# Editing a Two-Helix Minibinder, One Step at a Time

The target is a transcriptional regulator from *Paraglaciecola*, a protein of the kind that controls gene expression; the chain used here may be only one domain of it.

Target sequence: MHLRTRKVIRKPEIKALTGLSNTSYFEQINKGLTVPFFSIGARAVAVYEDEITTVTTARAAGKSDDELREIVKALIKLREQSANDLFKHLAA

The binder is a minibinder of 64 residues, whose contacts come from two helices and the loop after the second.

Starting binder sequence: NEDEEEKDRRIVERLREAIRFAKRLLRRFARSGDEEKARAAQAILNQLEPNLYFFLDEDEEEEQ

Computed backbone of the complex, before any changes:
């Protein structure tokens, strides 16, 4: 079985990787330009580190906001797809 | 700095207000048995609360 290990990151690492203020990062989520949070426990939220680096890499490559929105949609879809792939292996 | 902190506080206030409203809707629809609207209200709440928790996540805090 081949499983990819993904690092979850919280507020301090998100801000270090993006260089954005709290408000600016929240506005990026609302505009669809980065990924929404998921819960990791009692009032604790995170994203995957590779998602943040994907968005940053796309911006550094000069992608437009519309291109970023498509990348973000794909990242969100990948969350579900990775979970389904894992559950499929467990059921096998 | 103070400008950014003030923006954060305004967003937190709006998130708290929206969360309170969504909780009232959830309670109303649950009481009336409207499960589809109750699920929709719960979905809105699930979207809003993580954003509040991000703002409240700590690098400081205890001003309550």
């Amino acid at each position: 079985m081949h499983l990819r290990t993904r690092k979850v990151i919280r507020k301090p690492e998100i801000k270090a990787l993006t260089g954005l203020s709290n408000t600016s990062y929240f506005e990026q989520i609302n505009k669809g330009l980065t990924v929404p949070f998921f819960s990791i426990g009692a009032r604790a939220v995170a994203v995957y580190e590779d998602e943040i680096t994907t968005v940053t890499t796309a911006r550094a490559a000069g992608k437009s906001d519309d291109e970023l929105r498509e990348i973000v949609k794909a990242l969100i879809k990948l969350r579900e797809q990775s979970a389904n792939d894992l559950f499929k292996h467990l059921a096998a | 700095n103070e400008d950014e902190e003030e923006k954060d506080r305004r967003i937190v206030e709006r998130l708290r207000e929206a969360i309170r409203f969504a909780k009232r809707l959830l309670r109303r629809f649950a009481r009336s048995g409207d499960e589809e609207k109750a699920r929709a209200a719960q979905a809105i709440l699930n979207q809003l609360e993580p954003n509040l928790y991000f703002f409240l996540d700590e690098d400081e805090e205890e001003e309550q």

The site on the target has three characters. Its helices offer a nonpolar, aromatic surface around F26 and a polar patch at S21, N22 and T23. Nearby, R10, K11 and K15 make a positively charged edge. Beyond them, F37, F38, A44 and V45 form a mostly nonpolar strand region, with R43 beside it.

In the starting model, binder residues D8 and I11 on helix 1 face N22, T23 and F26. On helix 2, Y53, F54 and F55 cover much of the rest, while D57 and D59 in the loop meet the positive edge. Each step below edits the parent, the best design so far. Every structure and every binding effect described here is computed, not measured.

**Step 1.** The edits are D8H, on helix 1, and F54S, on helix 2. Provided both are present, the binder's hold on the target is predicted to loosen greatly, so the parent stays. In the parent, D8 hydrogen-bonds to target N22 and T23, and F54 packs on K11, N22, Y25 and F37. The model finds no dependable placement for the variant, so its new contacts cannot be read. A likely reason is that serine is too small and polar to replace a phenylalanine's broad nonpolar contact.

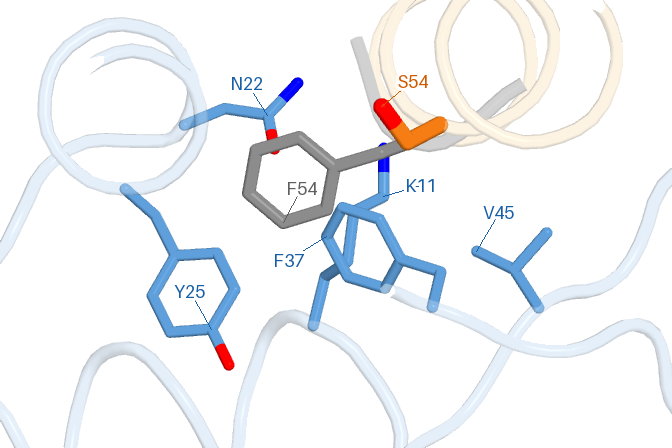
Binder edit F54S, shown with target residues K11, N22, Y25, F37 and V45; the old side chain is gray, the new one orange and the target blue. Throughout, dashed lines are the polar contacts of just the one model drawn; the discussion ignores those that don't recur across predictions.

**Step 2.** The edits are D8E, on helix 1, and N51E, on helix 2. Together they are predicted to make the binder bind the target worse, and the parent is kept. E8 still hydrogen-bonds to N22 but only packs on T23, where D8 had bonded to both. E51 stays against F26, as N51 did. Binder E4 gains contacts with T23, while Y53 loses V45 and D57 no longer packs on K11. Perhaps a charged side chain suits the nonpolar ring of F26 less well than neutral asparagine, but the pair cannot be separated.

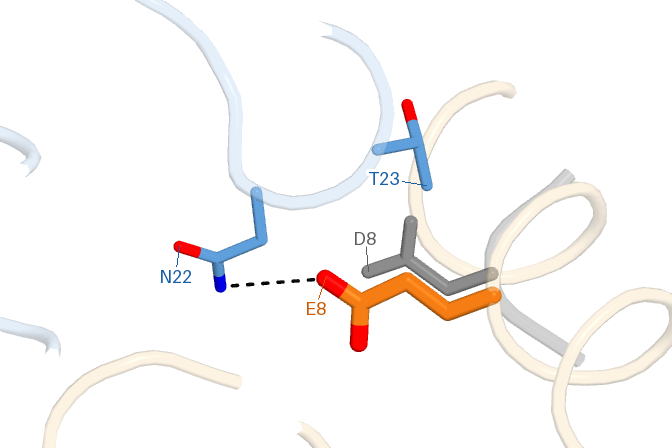
Binder edit D8E beside target residues N22 and T23.

**Step 3.** The edits are E4D and L15P, both on helix 1. The variant's predicted binding falls far below the running best, and the parent is unchanged. E4 hydrogen-bonds to target S21, and L15 only brushes F26, so little direct contact is at stake. The variant has no trustworthy modelled position. Proline tends to disrupt a helix when placed inside one, which may matter more here than any lost contact.

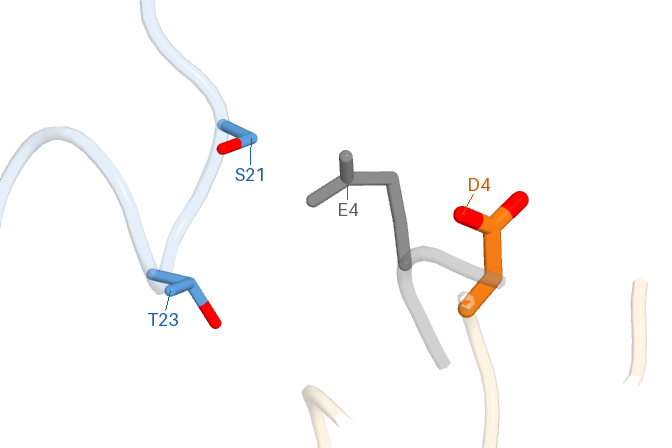
Binder edit E4D near target residues S21 and T23, with the variant laid onto the earlier design's pose.

**Step 4.** The edits are E4Y, on helix 1, and F54M, on helix 2. This variant is predicted to bind the target far less tightly than the running best, and it is set aside. The parent's E4 bonds to S21, and its F54 spans K11, N22, Y25 and F37. No reliable pose shows what replaces them. Methionine is nonpolar but lacks an aromatic ring, which may be what position 54 misses; E4Y could also contribute.

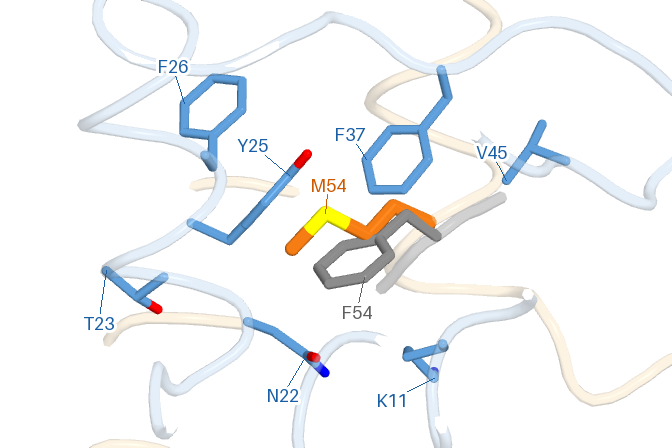
Binder edit F54M with target residues K11, N22, T23, Y25, F26, F37 and V45.

**Step 5.** The edits are Y53V and F54Y, neighbors on helix 2. Provided both are present, the binder's hold on the target is predicted to tighten, and this design becomes the parent. V53 keeps the contacts with R43 and V45 and adds A44. Y54 keeps its backbone hydrogen bond to K11 and its packing on K11, N22 and F37, exchanging Y25 for V45. Elsewhere, L15 now packs on F26, P50 on F37 and D59 on P12, though D59 loses its salt bridge with K11. Compact, nonpolar valine plausibly suits A44 and V45, but the gain belongs to the pair.

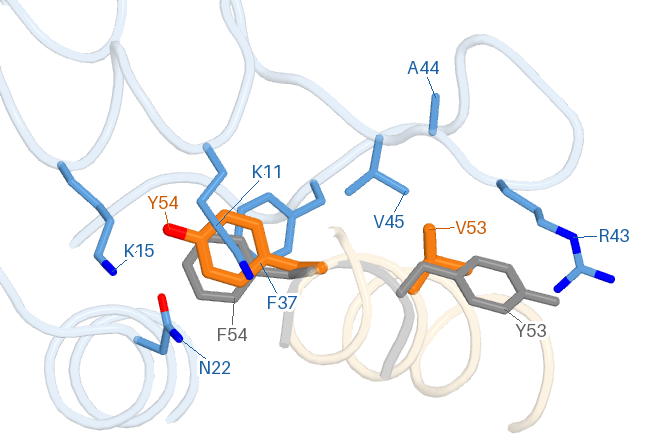
Binder edits Y53V and F54Y around target residues K11, K15, N22, F37, R43, A44 and V45.

**Step 6.** The edits are L15Q, on helix 1, and V53A, on helix 2. They are predicted to make the binder bind the target much worse, so the parent from step 5 remains. There, L15 packs on F26, and V53 on R43, A44 and V45. The variant cannot be placed with confidence. Both edits reduce nonpolar surface, one by adding polarity and the other by trimming size, which may explain the drop.

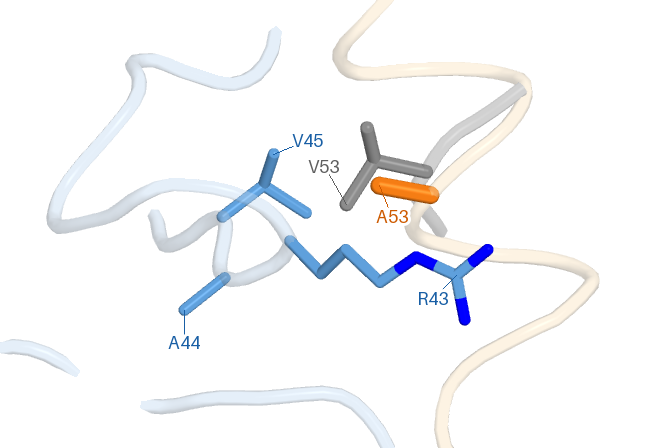
Binder edit V53A facing target residues R43, A44 and V45.

**Step 7.** The edits are P50N, on helix 2, and E60D, in the loop. The variant's predicted binding outperforms the running best, and it becomes the parent. P50 had packed on F37; N50 hydrogen-bonds through its side chain to the backbone of F37 and packs on V45. E60 had no steady contact, whereas D60 packs on K11 and forms a salt bridge with K15. E4 loses its bond to S21. Asparagine's side chain can hydrogen-bond where proline's cannot, a plausible part of the gain, though D60 may share it.

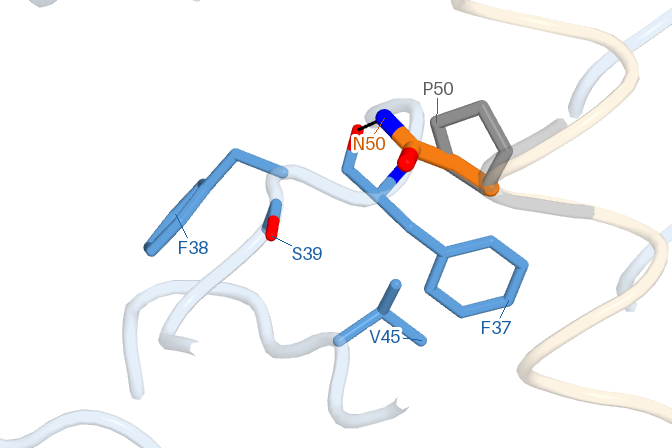
Binder edit P50N by target residues F37, F38, S39 and V45.

**Step 8.** The edits are N50D and F55M, both on helix 2. This variant is predicted to bind the target far less tightly than the running best, and the parent stands. D50 keeps V45 but loses the bond to the backbone of F37. M55 still touches N22 and F26 but gives up T23 and its backbone hydrogen bond to K11. D8 and L15 also lose contacts, while Y54 gains F26. The lost hydrogen bonds offer a reasonable explanation, without showing which edit costs more.

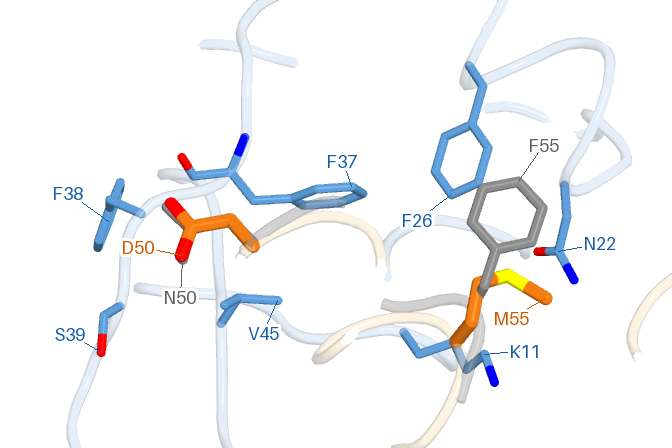
Binder edits N50D and F55M with target residues K11, N22, F26, F37, F38, S39 and V45.

**Step 9.** The edits are D8H, on helix 1, and F55G, on helix 2. Provided both are present, the binder's hold is predicted to loosen greatly, and the parent is retained. D8 bonds to N22 and T23; F55 packs on N22, T23 and F26. The model gives the variant no settled position. Glycine has no side chain with which to replace the phenylalanine ring, a probable contributor alongside D8H.

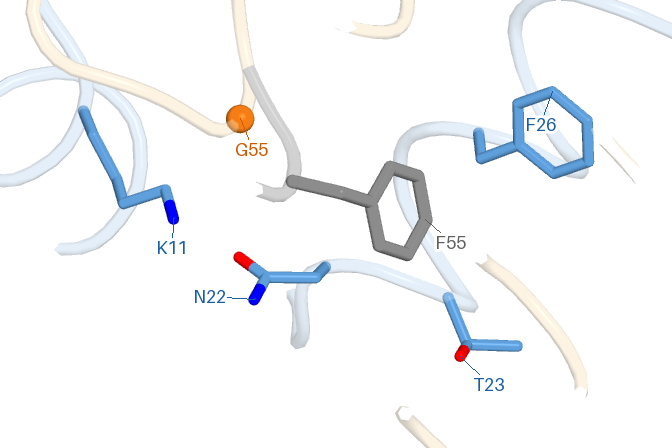
Binder edit F55G near target residues K11, N22, T23 and F26, with the variant laid onto the earlier design's pose.

**Step 10.** The edits are K7I, on helix 1, and Y54Q, on helix 2. Together they are predicted to make the binder bind the target much worse, and the parent does not change. K7 only grazes T23, but Y54 packs on K11, N22, F37 and V45. The variant's placement is too uncertain to interpret. Glutamine is polar and has no ring, so it probably covers this mixed surface poorly.

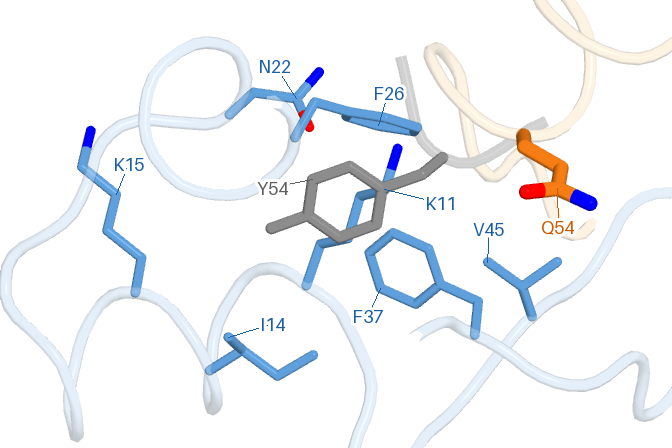
Binder edit Y54Q with target residues K11, I14, K15, N22, F26, F37 and V45.

**Step 11.** The edits are E4S, on helix 1, and F55K, on helix 2. The variant's predicted binding falls far short of the running best, and the parent is kept. By now E4 has only slight contact with S21, whereas F55 packs on N22, T23 and F26. No firm pose emerges for the variant. Lysine brings a positive charge to a spot beside F26 and near K11, a likely source of trouble.

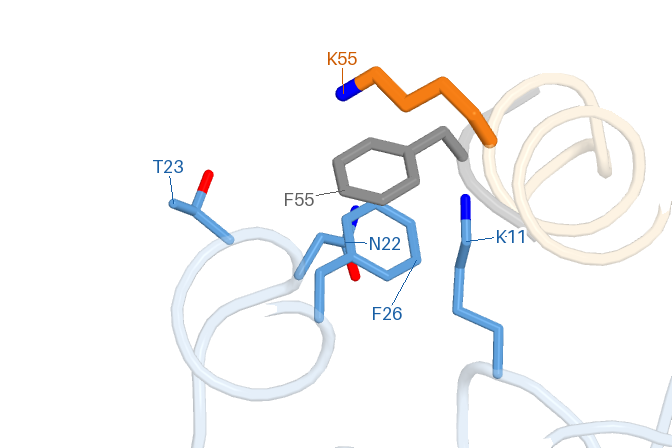
Binder edit F55K beside target residues K11, N22, T23 and F26.

**Step 12.** The edits are F55Y, on helix 2, and D59E, in the loop. This variant is predicted to bind the target far less tightly than the running best, and it is not carried forward. Y55 keeps the backbone bond to K11 and the N22 contact, and gains a hydrogen bond to T23, but no longer packs on F26. E59 loses D59's contact with P12. D8 and Y54 both stop packing on N22. The added hydroxyl may cost more in nonpolar contact than its new bond repays.

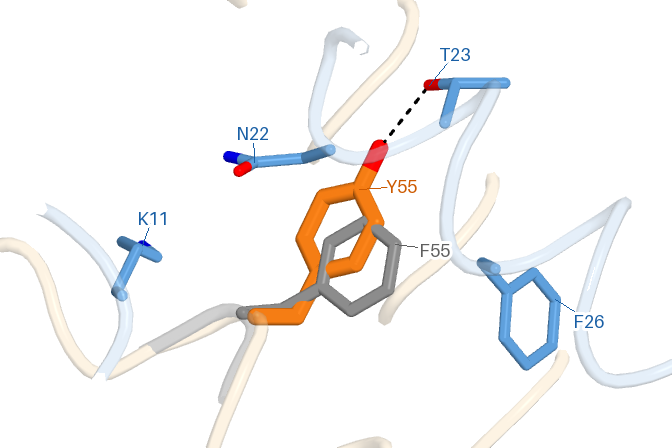
Binder edit F55Y with target residues K11, N22, T23 and F26.

**Step 13.** The edits are L15N, on helix 1, and D59S, in the loop. Provided both are present, the binder's hold is predicted to loosen greatly, so the parent stays. L15 packs on F26, but N15 scarcely reaches it; S59 loses D59's contact with P12. Replacing a nonpolar side chain with a polar one beside F26 is a plausible cause, though D59S is not excluded.

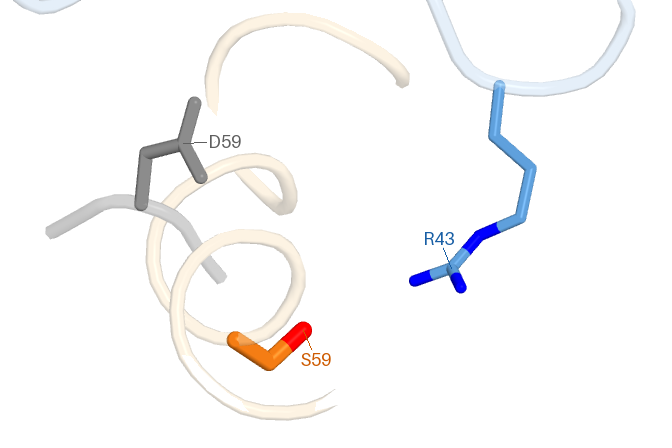
Binder edit D59S near target residue R43, with the old binder laid onto the new pose.

**Step 14.** The edits are K7R, on helix 1, and F55R, on helix 2. They are predicted to make the binder bind the target much worse, and the parent holds its place. K7 has little contact to lose, while F55 packs on N22, T23 and F26. The variant's pose is unresolved. Arginine, like lysine in step 11, puts positive charge where the parent has a nonpolar ring, which probably hurts.

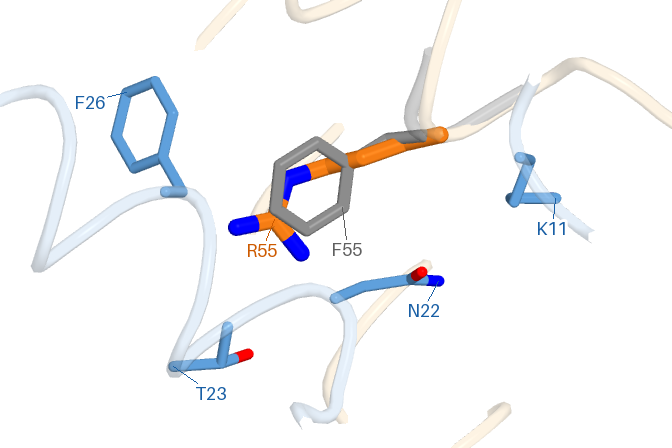
Binder edit F55R by target residues K11, N22, T23 and F26.

**Step 15.** The edits are N50E, on helix 2, and D59S, in the loop. The variant's predicted binding falls far below the running best, and the parent is unchanged. E50 packs on F37, F38 and V45 but loses N50's hydrogen bond to the backbone of F37. S59 still touches P12. The contacts do not fully account for so large a drop; a charged group among nonpolar residues may be part of it.

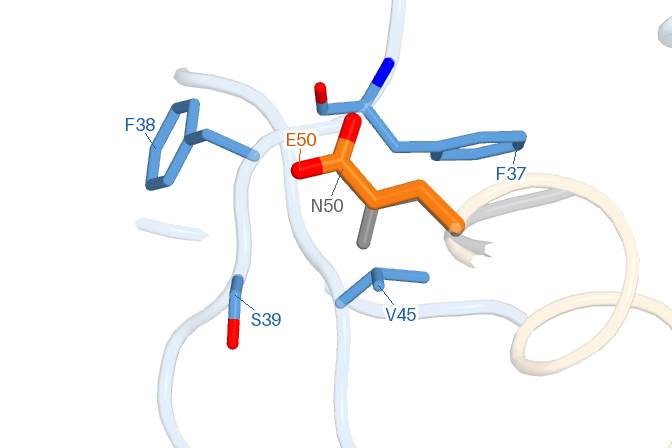
Binder edit N50E among target residues F37, F38, S39 and V45.

**Step 16.** The edits are Y54F, on helix 2, and D57Q, in the loop. This variant is predicted to bind the target less tightly than the running best, and the parent remains. F54 keeps the backbone bond to K11 but trades V45 for Y25, reversing the exchange seen in step 5. Q57 keeps its own backbone bond to K11, yet loses the salt bridge with R10 and the packing on K11. Losing a negative charge beside R10 is a likely cost, but Y54F may add to it.

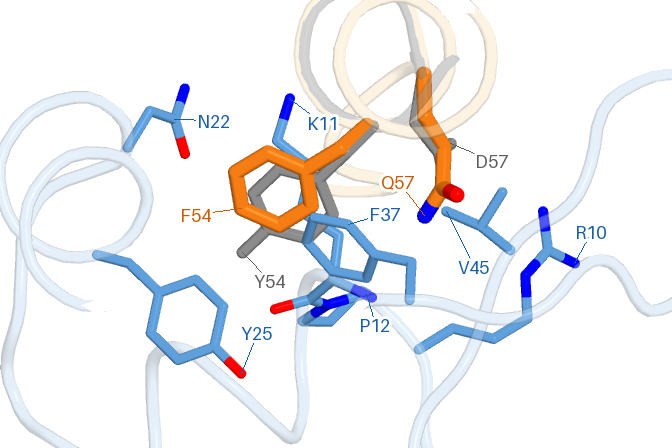
Binder edits Y54F and D57Q with target residues R10, K11, P12, N22, Y25, F37 and V45.

**Step 17.** The edits are R14Y, on helix 1, and E58P, in the loop. Provided both are present, the binder's hold on the target is predicted to tighten, and this design becomes the parent. R14 had no steady contact; Y14 packs on F26. P58 merely skims K11, but its neighbor D59 now forms salt bridges with K11 and K15. An aromatic side chain is a natural partner for F26, though the two edits' shares are unknown.

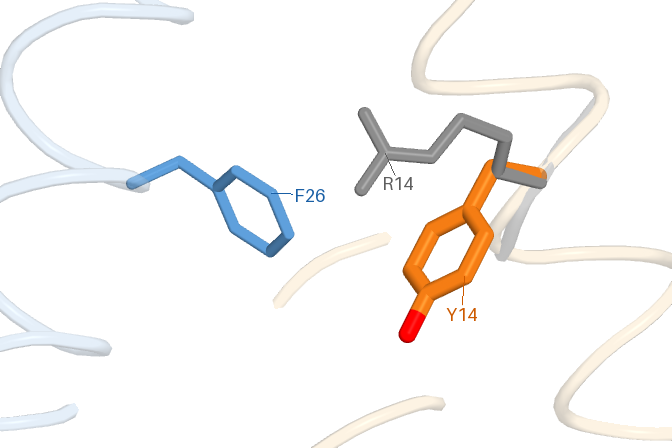
Binder edit R14Y facing target residue F26.

**Step 18.** The edits are I11V, on helix 1, and P58A, in the loop. Together they are predicted to make the binder bind the target no differently, and the parent is kept. V11 packs on F26 as I11 did, and A58 has the same faint contact with K11 as P58. Isoleucine and valine are both branched and nonpolar, which fits the unchanged result.

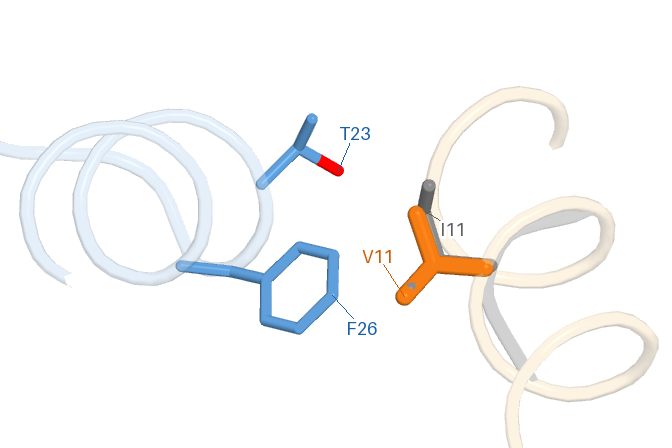
Binder edit I11V near target residues T23 and F26.

The best design is therefore the one from step 17, predicted to bind far better than the start. It carries R14Y, P50N, Y53V, F54Y, E58P and E60D.

Final binder sequence: NEDEEEKDRRIVEYLREAIRFAKRLLRRFARSGDEEKARAAQAILNQLENNLVYFLDPDDEEEQ

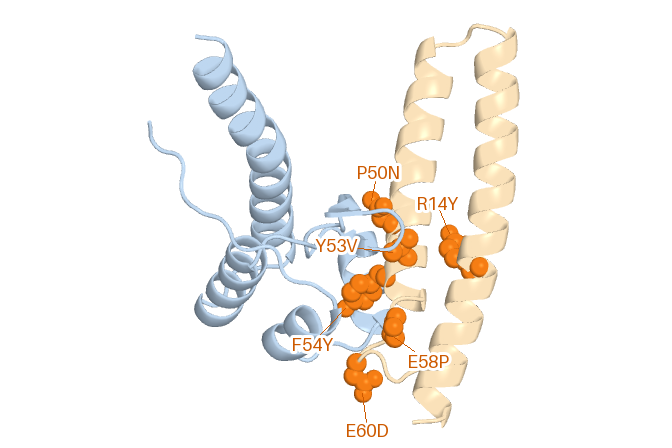
The whole final complex, with the target pale blue, the binder pale orange and the side chains that differ from the start as orange spheres.

What does this target want from a binder? The predictions favor an aromatic center on helix 2. Phenylalanine is the best choice seen at 55: methionine, glycine, lysine, arginine and tyrosine all accompany large losses, though each arrived with a second edit. Position 54 also favors an aromatic residue, with tyrosine in the best design, while serine, methionine and glutamine fare badly in company. Valine at 53 suits A44 and V45, and asparagine at 50 can bond to the backbone of F37; aspartate and glutamate there both come with large losses.

On helix 1, the predictions favor nonpolar contact with F26: leucine at 15, isoleucine or valine at 11, and tyrosine at 14. Proline, glutamine and asparagine at 15 are best avoided. Aspartate at 8 suits N22, and histidine there appears only in much weaker variants.

Against R10, K11 and K15, the predictions favor negative charge in the loop, from D57 and D59. D60 supplied it too when it entered, though its contacts are absent from the final interface. The bond from E4 to S21 seems dispensable, since it vanished in a step that improved the design. Most edits came in pairs, so these preferences are best tested one at a time.